Q: What is the target, and where does the antibody sit on it?

A: It is a large polyvalent protein associated domain-containing protein from Alistipes, or possibly one domain of it. The antibody Fv is modelled against a face made mostly of beta strands. Every structure and binding effect here is a computer prediction, not a measurement.

Q: Here is the target sequence: MMYSVSTELYEEVVTRLAEAIGGGSYFSGSLTFDREGIECRLTASVIVYRRRESYPEGDRDAIADLVPVWWEFHTTGPEGEMLNDFTFSEVRALF

And the starting antibody: VH: EVQLVQSGAEVKKPGESLKISCKGSGYNFTDYLIGWVRQMPGKGLEWMGIIIFSRLGTRYSPSFQGQVTISADKSITTAYLQWSSLKASDTAMYYCARAGIATNLKYDHWGQGTLVTVSS VL: DIVMTQTPLSSPVTLGQPASISCRSSQSSEYIEGINFFYWLQQRPGQPPRLLIYEASKRESGVPDRFSGSGAGTDFTLKISRVEAEDVGVYYCMQFYDQLFTFGGGTKVEIK

The predicted pose of the binder on its target:
Amino acid sequence: MMYSVSTELYEEVVTRLAEAIGGGSYFSGSLTFDREGIECRLTASVIVYRRRESYPEGDRDAIADLVPVWWEFHTTGPEGEMLNDFTFSEVRALF
Amino acid sequence: EVQLVQSGAEVKKPGESLKISCKGSGYNFTDYLIGWVRQMPGKGLEWMGIIIFSRLGTRYSPSFQGQVTISADKSITTAYLQWSSLKASDTAMYYCARAGIATNLKYDHWGQGTLVTVSS
Amino acid sequence: DIVMTQTPLSSPVTLGQPASISCRSSQSSEYIEGINFFYWLQQRPGQPPRLLIYEASKRESGVPDRFSGSGAGTDFTLKISRVEAEDVGVYYCMQFYDQLFTFGGGTKVEIK
């Protein structure tokens, strides 16, 4: 049975990935968290590009794009690992 | 000096297994991936897949998924390409190449190639 | 499924004259303006491939300045301003997008 990744789950991945990246230009690591009884694990190597963005309160460097060199996304329920429909392009679209 | 040295030419029969190697030296292997490329006689280049040395993560071209196994041994800085049962259509030149993650994935060094001949 | 189409398939060129090779991709690899995961390779007869151009337009170290790359998005061009005898070989475009590298079919450059 395929686990359908919700918009809310993608948003949680984005938040956690942005935090793990911090100010870096490259990320290689794993993110693991539980959501509604499902263990989610993203393992990825990602190149980070930034662009200075202007706001009324001033300029800041924001993530402009992520280049997924390699990634895996795993979802594990009470009866074991489940297939899922995660794509990194959805994560990328939310930055 | 950066080098990628591939194992020697192979002459095999259909149904036999084979594992060819690509040994890297002269650079920090965790900063790079190794890609494998097939070139059938008289044909163009075909990307087969990659392995990222730092995590041993693999990704295959859809055309090669399930057809070969890419692996590595970090302790001897060597990547491998492996078949469980060779076919005559596997006759080709096989290249390895490295791509730097910090250099926007450019394939800047290539092995010399391993010619694999599969015939009855 | 990314498809990369090179034209022409064969480019016979008079020594000292220009050559131009085009590549069209079904998927843009551009991640930020001016940065493309797009490459040109050269393969001389009997030799491994060699990187010529990366990021669509940057020459790799040791590549003569008669080679130039241009383009963005899905349409790219390699130009050789004055073809020399050593330029004989097959030229491949290549792209990276979301864990996958894809080659074009190749363009043979030969002296006529």

What touches what?

A: Numbering runs sequentially along each chain, and antibody residues are marked heavy or light. Heavy CDR2 and light CDR3 meet around target Trp70. Heavy CDR3 reaches target Tyr26, Ile47, Tyr49 and Val69, while light CDR1 gathers around target Tyr49 and Val67.

Q: The first candidate has tryptophan in place of both light Ile35 and light Gln99. How does it fare?

A: The pair is computed to be strongly unfavorable. Light Ile35 originally rests on target Tyr49, while light Gln99 lies against target Trp70 and hydrogen-bonds to the Trp71 backbone. The candidate has no reliable pose, so crowding by the large rings is only a guess.

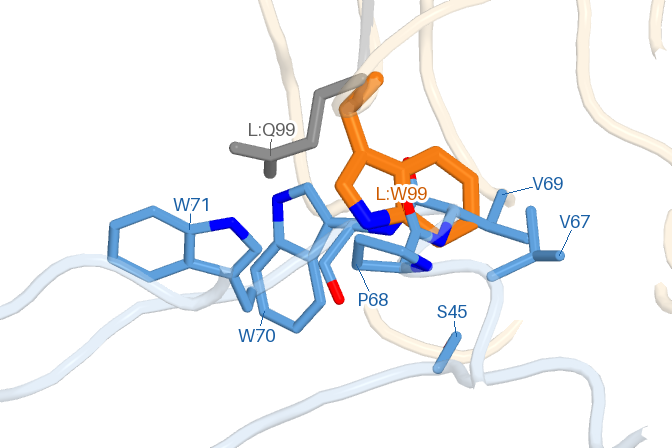
Tryptophan (orange) in place of light Gln99 (gray), overlaid on the earlier pose, with target residues including Trp70 and Trp71 in blue. Only one of the repeated predictions is pictured each time, with dashes for its possible hydrogen bonds; the text goes by what most predictions agree on, which may be fewer bonds.

Q: What about arginine in place of heavy Thr58, with glycine in place of light Tyr97?

A: That is computed to be neutral, so the starting design remains the incumbent. Heavy position 58 bonds to target Trp70 through its backbone, which arginine also provides. Light position 97 makes no lasting contact either way. Heavy Arg59 loses its bond to the target Trp71 backbone without evident net cost.

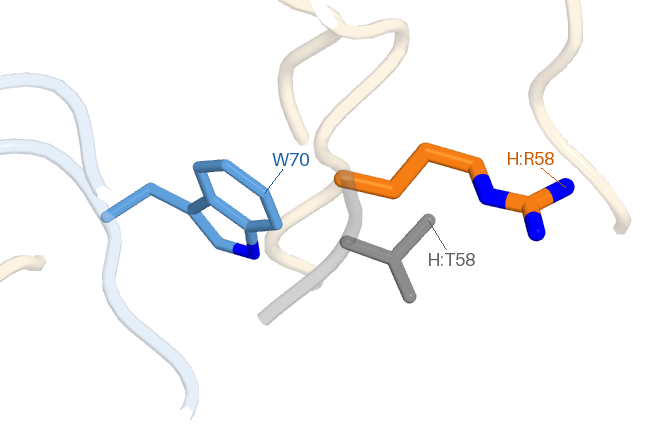
Arginine in place of heavy Thr58, beside target Trp70.

Q: And valine in place of heavy Ile52?

A: This mutation is computed to be favorable and is carried forward. Isoleucine touches target Ser45, Val69 and Trp70, whereas valine keeps only Trp70. One carbon shorter but still nonpolar, it may fit a tight space more comfortably.

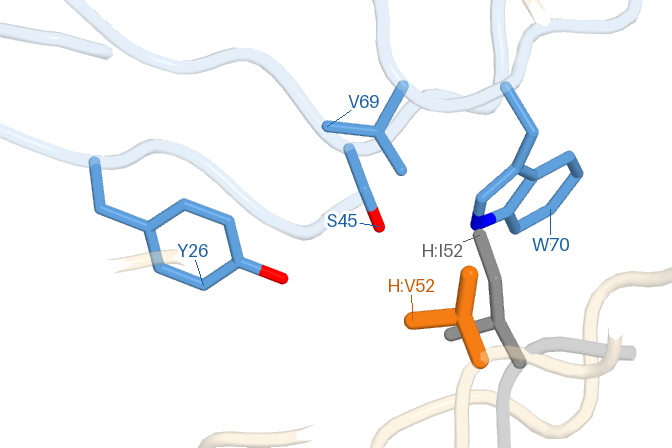
Valine in place of heavy Ile52, near target Ser45, Val69 and Trp70.

Q: Suppose we add asparagine in place of heavy Ser54, glutamate in place of heavy Ile101 and valine in place of light Gln99?

A: Together they are computed to be highly unfavorable. In the incumbent, heavy Ser54 hydrogen-bonds to target Ser28, heavy Ile101 covers target Tyr26 and Ile47, and light Gln99 engages target Pro68 through Trp71. Burying a charge or losing hydrogen bonds could hurt, but no dependable pose emerges to show either.

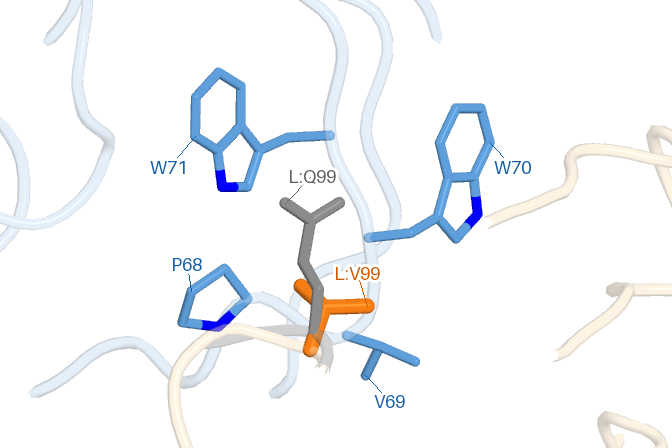
Valine in place of light Gln99, overlaid on the earlier pose beside target Pro68 through Trp71.

Q: How about isoleucine in place of heavy Arg55, glycine in place of heavy Ala102 and aspartate in place of light Glu33?

A: Computed to be strongly favorable, this candidate becomes the incumbent. Heavy Ile55 keeps arginine's contacts with target Gly29 and Trp70 and trades Ser28 for Thr43, a patch that plausibly suits a compact hydrophobic group. Heavy Gly102 grazes target Ser25 and Tyr26, where alanine has no stable contact, and light position 33 gives up its salt bridge to target Arg51.

Elsewhere, heavy Asp31 gains a hydrogen bond to target Tyr26, and heavy Thr58 and Arg59 engage target Trp70, while heavy Ile101 leaves target Ile47 and heavy Asn104 loses its bond to target Tyr49. No single mutation can take the credit.

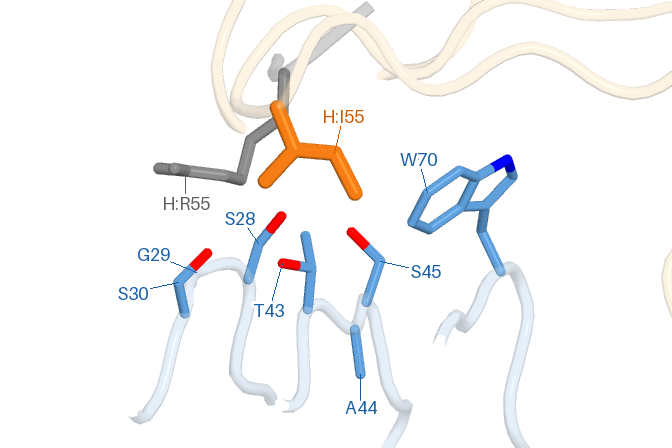
Isoleucine in place of heavy Arg55, near target Gly29, Thr43 and Trp70.

Q: What does leucine in place of heavy Thr103 do?

A: It is computed to make little difference and is not kept. Neither side chain holds a contact with the target, so the extra hydrophobic surface apparently goes unused.

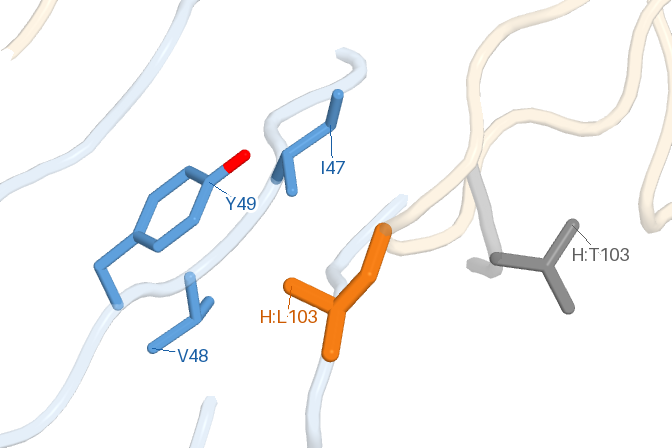
Leucine in place of heavy Thr103, with target Ile47, Val48 and Tyr49.

Q: And arginine in place of heavy Gly57?

A: The effect is computed to be very unfavorable. Glycine just brushes target Trp70. Arginine lies against it and forms a salt bridge with target Glu72, but also approaches the positive target Arg41. Heavy Val52, Thr58 and Arg59 lose interactions with target Trp70 or Trp71. Repulsion and a disturbed loop probably outweigh the new ion pair.

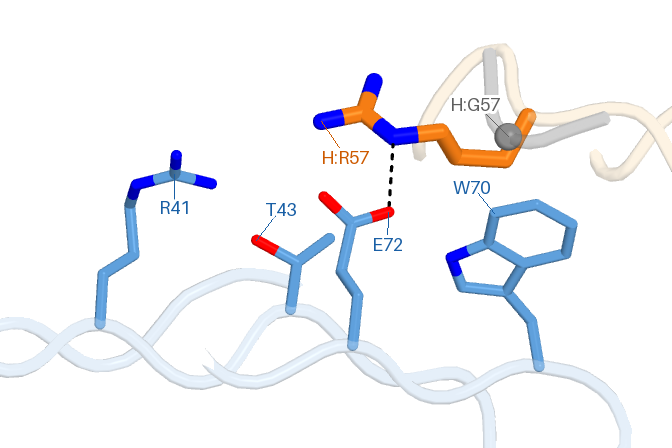
Arginine in place of heavy Gly57, near target Arg41, Trp70 and Glu72.

Q: Isoleucine in place of light Ser29?

A: That is computed to be strongly unfavorable. Neither residue has a steady hold on the target. Heavy Arg59 loses the salt bridge it makes to target Glu72 in the incumbent, but the contacts do not explain how this mutation would cause that.

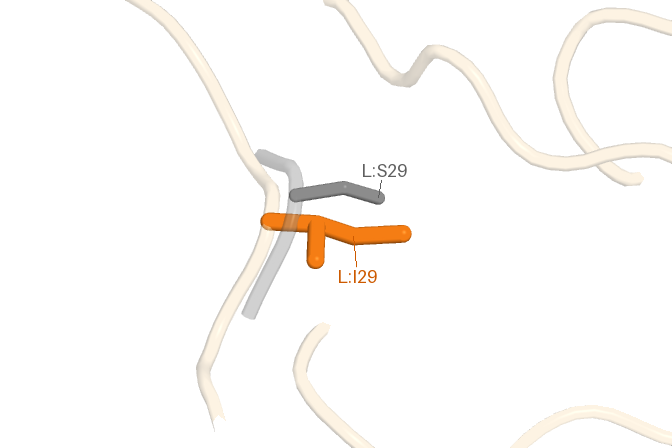
Isoleucine in place of light Ser29, with no target residue near enough to show.

Q: What happens with glutamate in place of heavy Val52?

A: It is computed to be highly unfavorable. Valine's packing against target Trp70 gives way to hydrogen bonds with target Tyr26, Ser28 and Ser45. Heavy Ser54 loses its bond to target Ser28, and heavy Arg59 its salt bridge. The new bonds may not repay the cost of stripping water from a carboxylate.

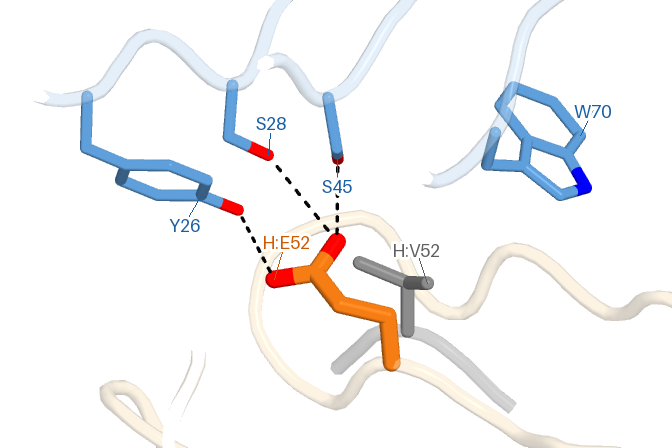
Glutamate in place of heavy Val52, among target Tyr26, Ser28, Ser45 and Trp70.

Q: Take threonine in place of heavy Asn28, leucine in place of heavy Thr103 and glutamate in place of light Tyr97. What follows?

A: The set is computed to be roughly neutral, and the incumbent stays. None of these positions steadily touches the target before or after, which may explain their tolerance.

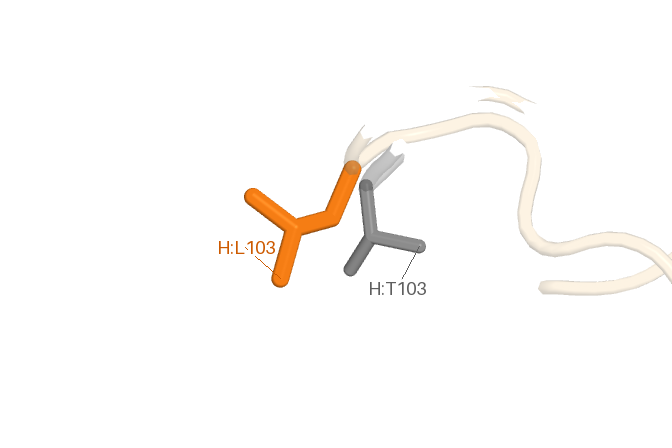
Leucine in place of heavy Thr103, with no target residue within drawing range.

Q: And threonine in place of heavy Val52?

A: This is computed to be strongly unfavorable. Valine sits against target Trp70, but the threonine candidate cannot be placed with confidence. Threonine has nearly the same shape, with a hydroxyl replacing a methyl, so polarity is the likely problem.

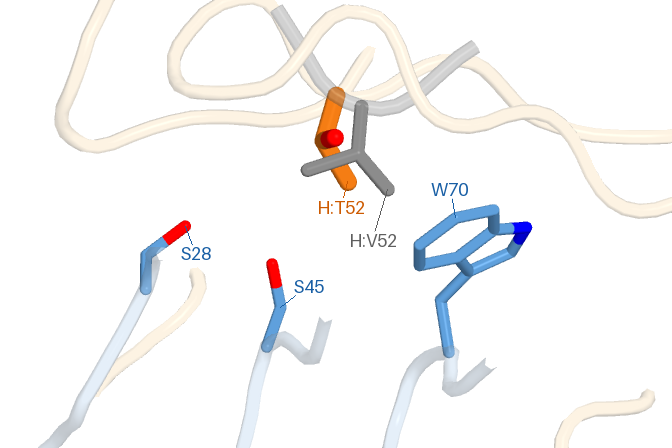
Threonine in place of heavy Val52, with target Ser28, Ser45 and Trp70.

Q: What of isoleucine in place of heavy Gly102?

A: The candidate is computed to be on a par with the incumbent, which stays. Glycine's glancing touch becomes packing against target Tyr26, and heavy Asn104 regains its bond to target Tyr49. Added contacts need not strengthen predicted binding.

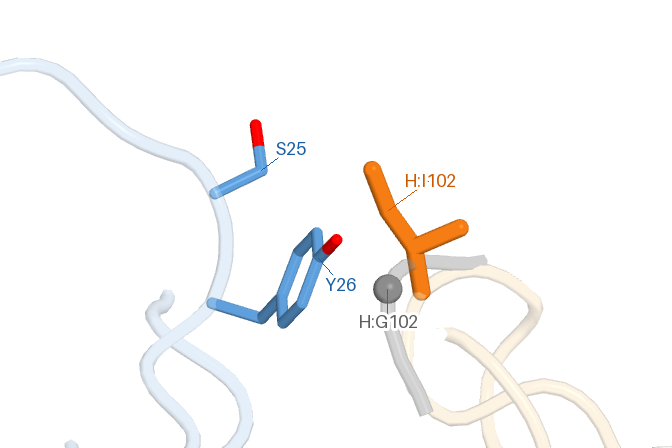
Isoleucine in place of heavy Gly102, beside target Ser25 and Tyr26.

Q: Lysine in place of heavy Ser54, together with asparagine in place of heavy Ile55?

A: That pairing is computed to be very unfavorable, and it yields no trustworthy pose. It removes both the hydroxyl that bonds to target Ser28 and the nonpolar cover over target Gly29, Thr43 and Trp70. Either loss could matter.

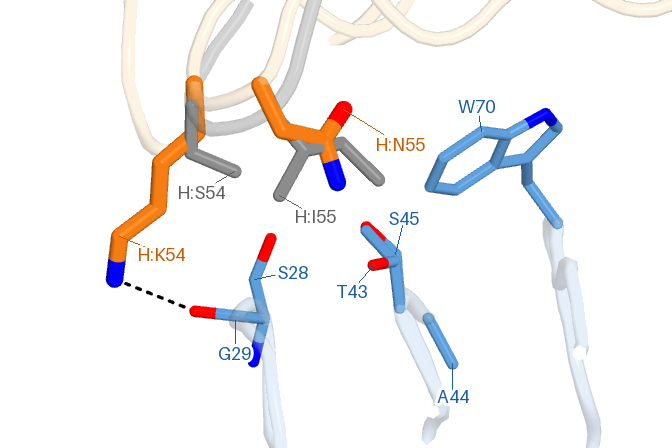
Lysine in place of heavy Ser54 and asparagine in place of heavy Ile55, near target Ser28, Thr43 and Trp70.

Q: How does tyrosine in place of heavy Val52 compare?

A: It is computed to be highly unfavorable. Tyrosine keeps contact with target Trp70, now joined by heavy Ile50, and hydrogen-bonds to target Ser28 and Ser45. However, heavy Asp31, Ser54 and Thr58 all lose hydrogen bonds to the target, suggesting that the ring pushes its surroundings out of position.

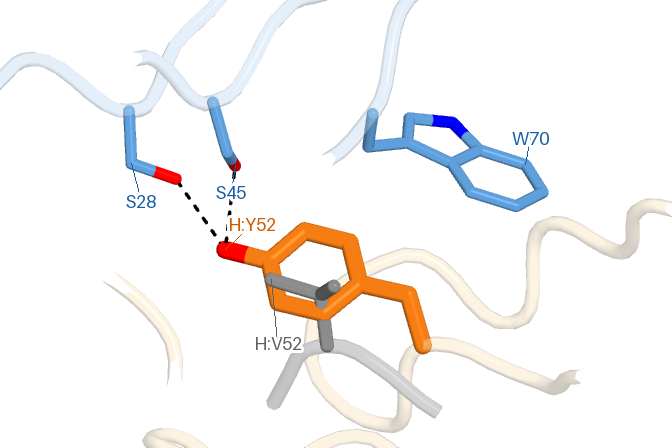
Tyrosine in place of heavy Val52, beside target Ser28, Ser45 and Trp70.

Q: What about isoleucine in place of heavy Val52, serine in place of heavy Ile55 and alanine in place of heavy Gly102?

A: The combination is computed to be strongly unfavorable. Heavy Ile52 still meets target Trp70, but heavy Ser55 only skims the surface and heavy Ala102 has no stable contact. Heavy Arg59 loses its salt bridge and light Tyr31 its packing, although heavy Asn104 and light Glu30 gain polar contacts. Thinner packing at heavy position 55 is a plausible cause, but it is not isolated.

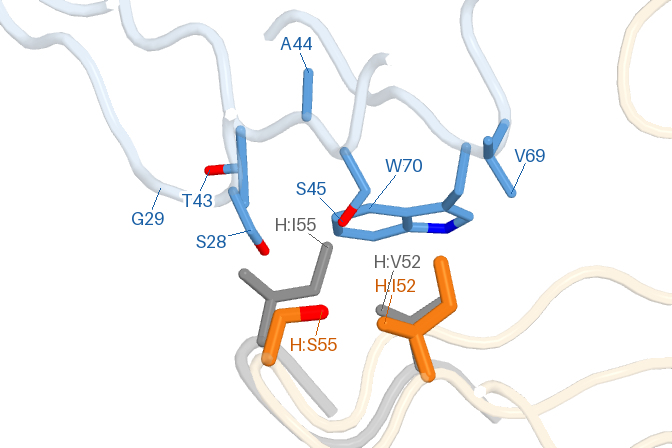
Serine in place of heavy Ile55 and isoleucine in place of heavy Val52, near target Thr43, Ser45 and Trp70.

Q: And tyrosine in place of heavy Arg59?

A: This mutation is computed to be very unfavorable. Tyrosine still lies against target Trp70, but lacks arginine's bond to the Trp71 backbone and its salt bridge to Glu72. Heavy Val52 and light Gln99 also shift off target Trp70. Arginine's reach and positive, hydrogen-donating tip seem to suit this strand.

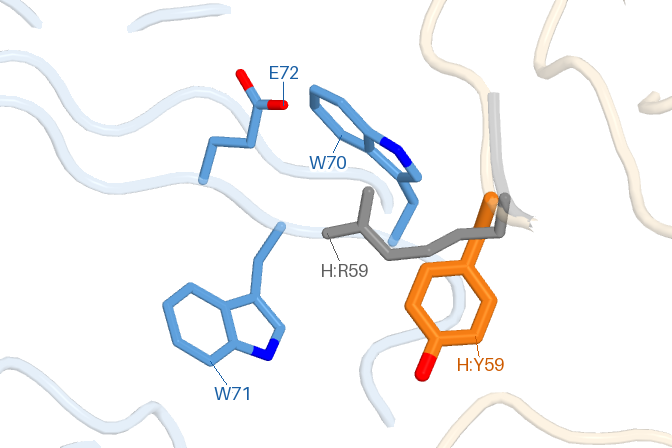
Tyrosine in place of heavy Arg59, beside target Trp70, Trp71 and Glu72.

Q: Isoleucine in place of heavy Val52, with leucine in place of light Gln99?

A: Those are computed to be highly unfavorable together. Heavy Ile52 adds contact with target Ser45. Light Leu99 rests on target Pro68, Val69 and Trp71, but leaves Trp70 and has no side-chain amide to bond with the Trp71 backbone. Heavy Arg59 also loses its salt bridge. Both mutations may contribute, since valine is already preferred at heavy position 52.

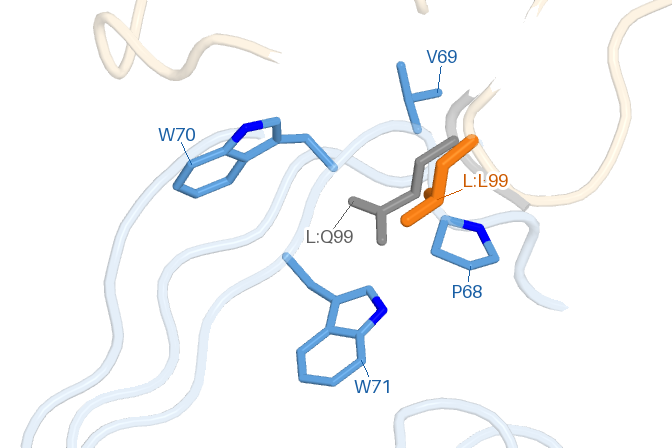
Leucine in place of light Gln99, beside target Pro68 through Trp71.

Q: What comes of valine in place of heavy Asp31 and lysine in place of heavy Gly102?

A: The pair is computed to be favorable and is kept. Heavy Val31 replaces a hydrogen bond to target Tyr26 with packing, and heavy Lys102 settles against the same residue, which glycine only grazes. Heavy Asn104 recovers its bond to target Tyr49. Enclosing the Tyr26 ring may help, though isoleucine at heavy position 102 makes similar contacts without benefit, and neither new mutation appears alone.

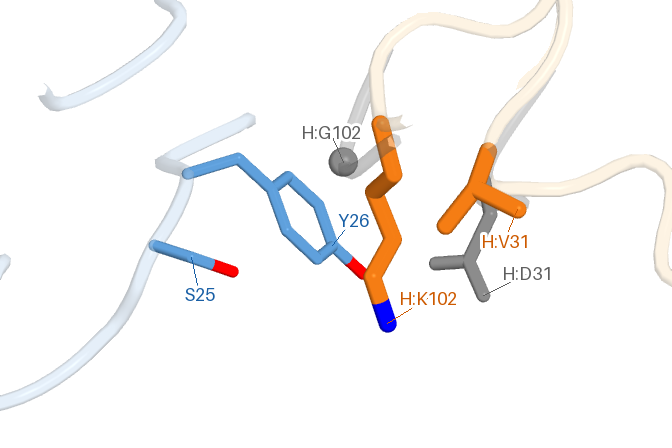
Valine in place of heavy Asp31 and lysine in place of heavy Gly102, near target Ser25 and Tyr26.

Q: Which design is best overall?

A: That last candidate, computed to be far more favorable than the start. It carries heavy Val31, Val52, Ile55 and Lys102, plus light Asp33.

Its sequence is: VH: EVQLVQSGAEVKKPGESLKISCKGSGYNFTVYLIGWVRQMPGKGLEWMGIIVFSILGTRYSPSFQGQVTISADKSITTAYLQWSSLKASDTAMYYCARAGIKTNLKYDHWGQGTLVTVSS VL: DIVMTQTPLSSPVTLGQPASISCRSSQSSEYIDGINFFYWLQQRPGQPPRLLIYEASKRESGVPDRFSGSGAGTDFTLKISRVEAEDVGVYYCMQFYDQLFTFGGGTKVEIK

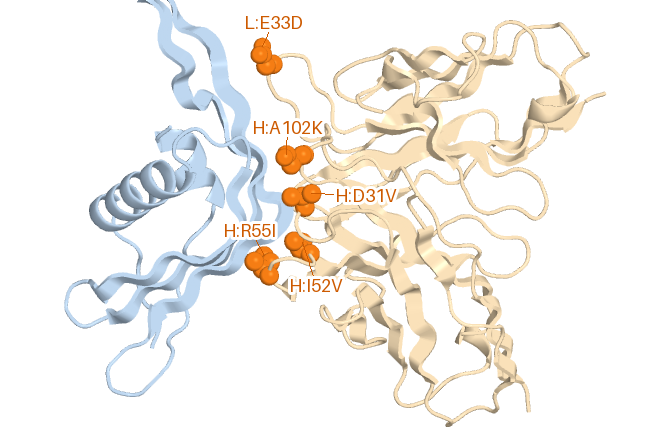
The final complex, with the target pale blue, the antibody pale orange and side chains that differ from the start as orange spheres.

Q: So what does this target want from a binder?

A: The predictions favor compact nonpolar packing around target Trp70, with valine at heavy position 52 and, less certainly, isoleucine at heavy 55. Beside these they favor hydrogen-bond donors: heavy Arg59 and light Gln99 for the target Trp71 backbone, with the arginine also pairing with Glu72, and heavy Ser54 for target Ser28.

Farther out, the preferred model flanks target Tyr26 with heavy Val31 and Lys102, and surrounds target Tyr49 with hydrophobic light Ile32, Ile35 and Phe37 and polar heavy Asn104. Heavy Leu105 covers target Val69, and light Glu30 pairs with target Arg92.

The predictions argue against polarity or bulk at heavy 52, arginine at heavy 57, isoleucine at light 29, and new contacts gained at the expense of those around target Trp70 through Glu72.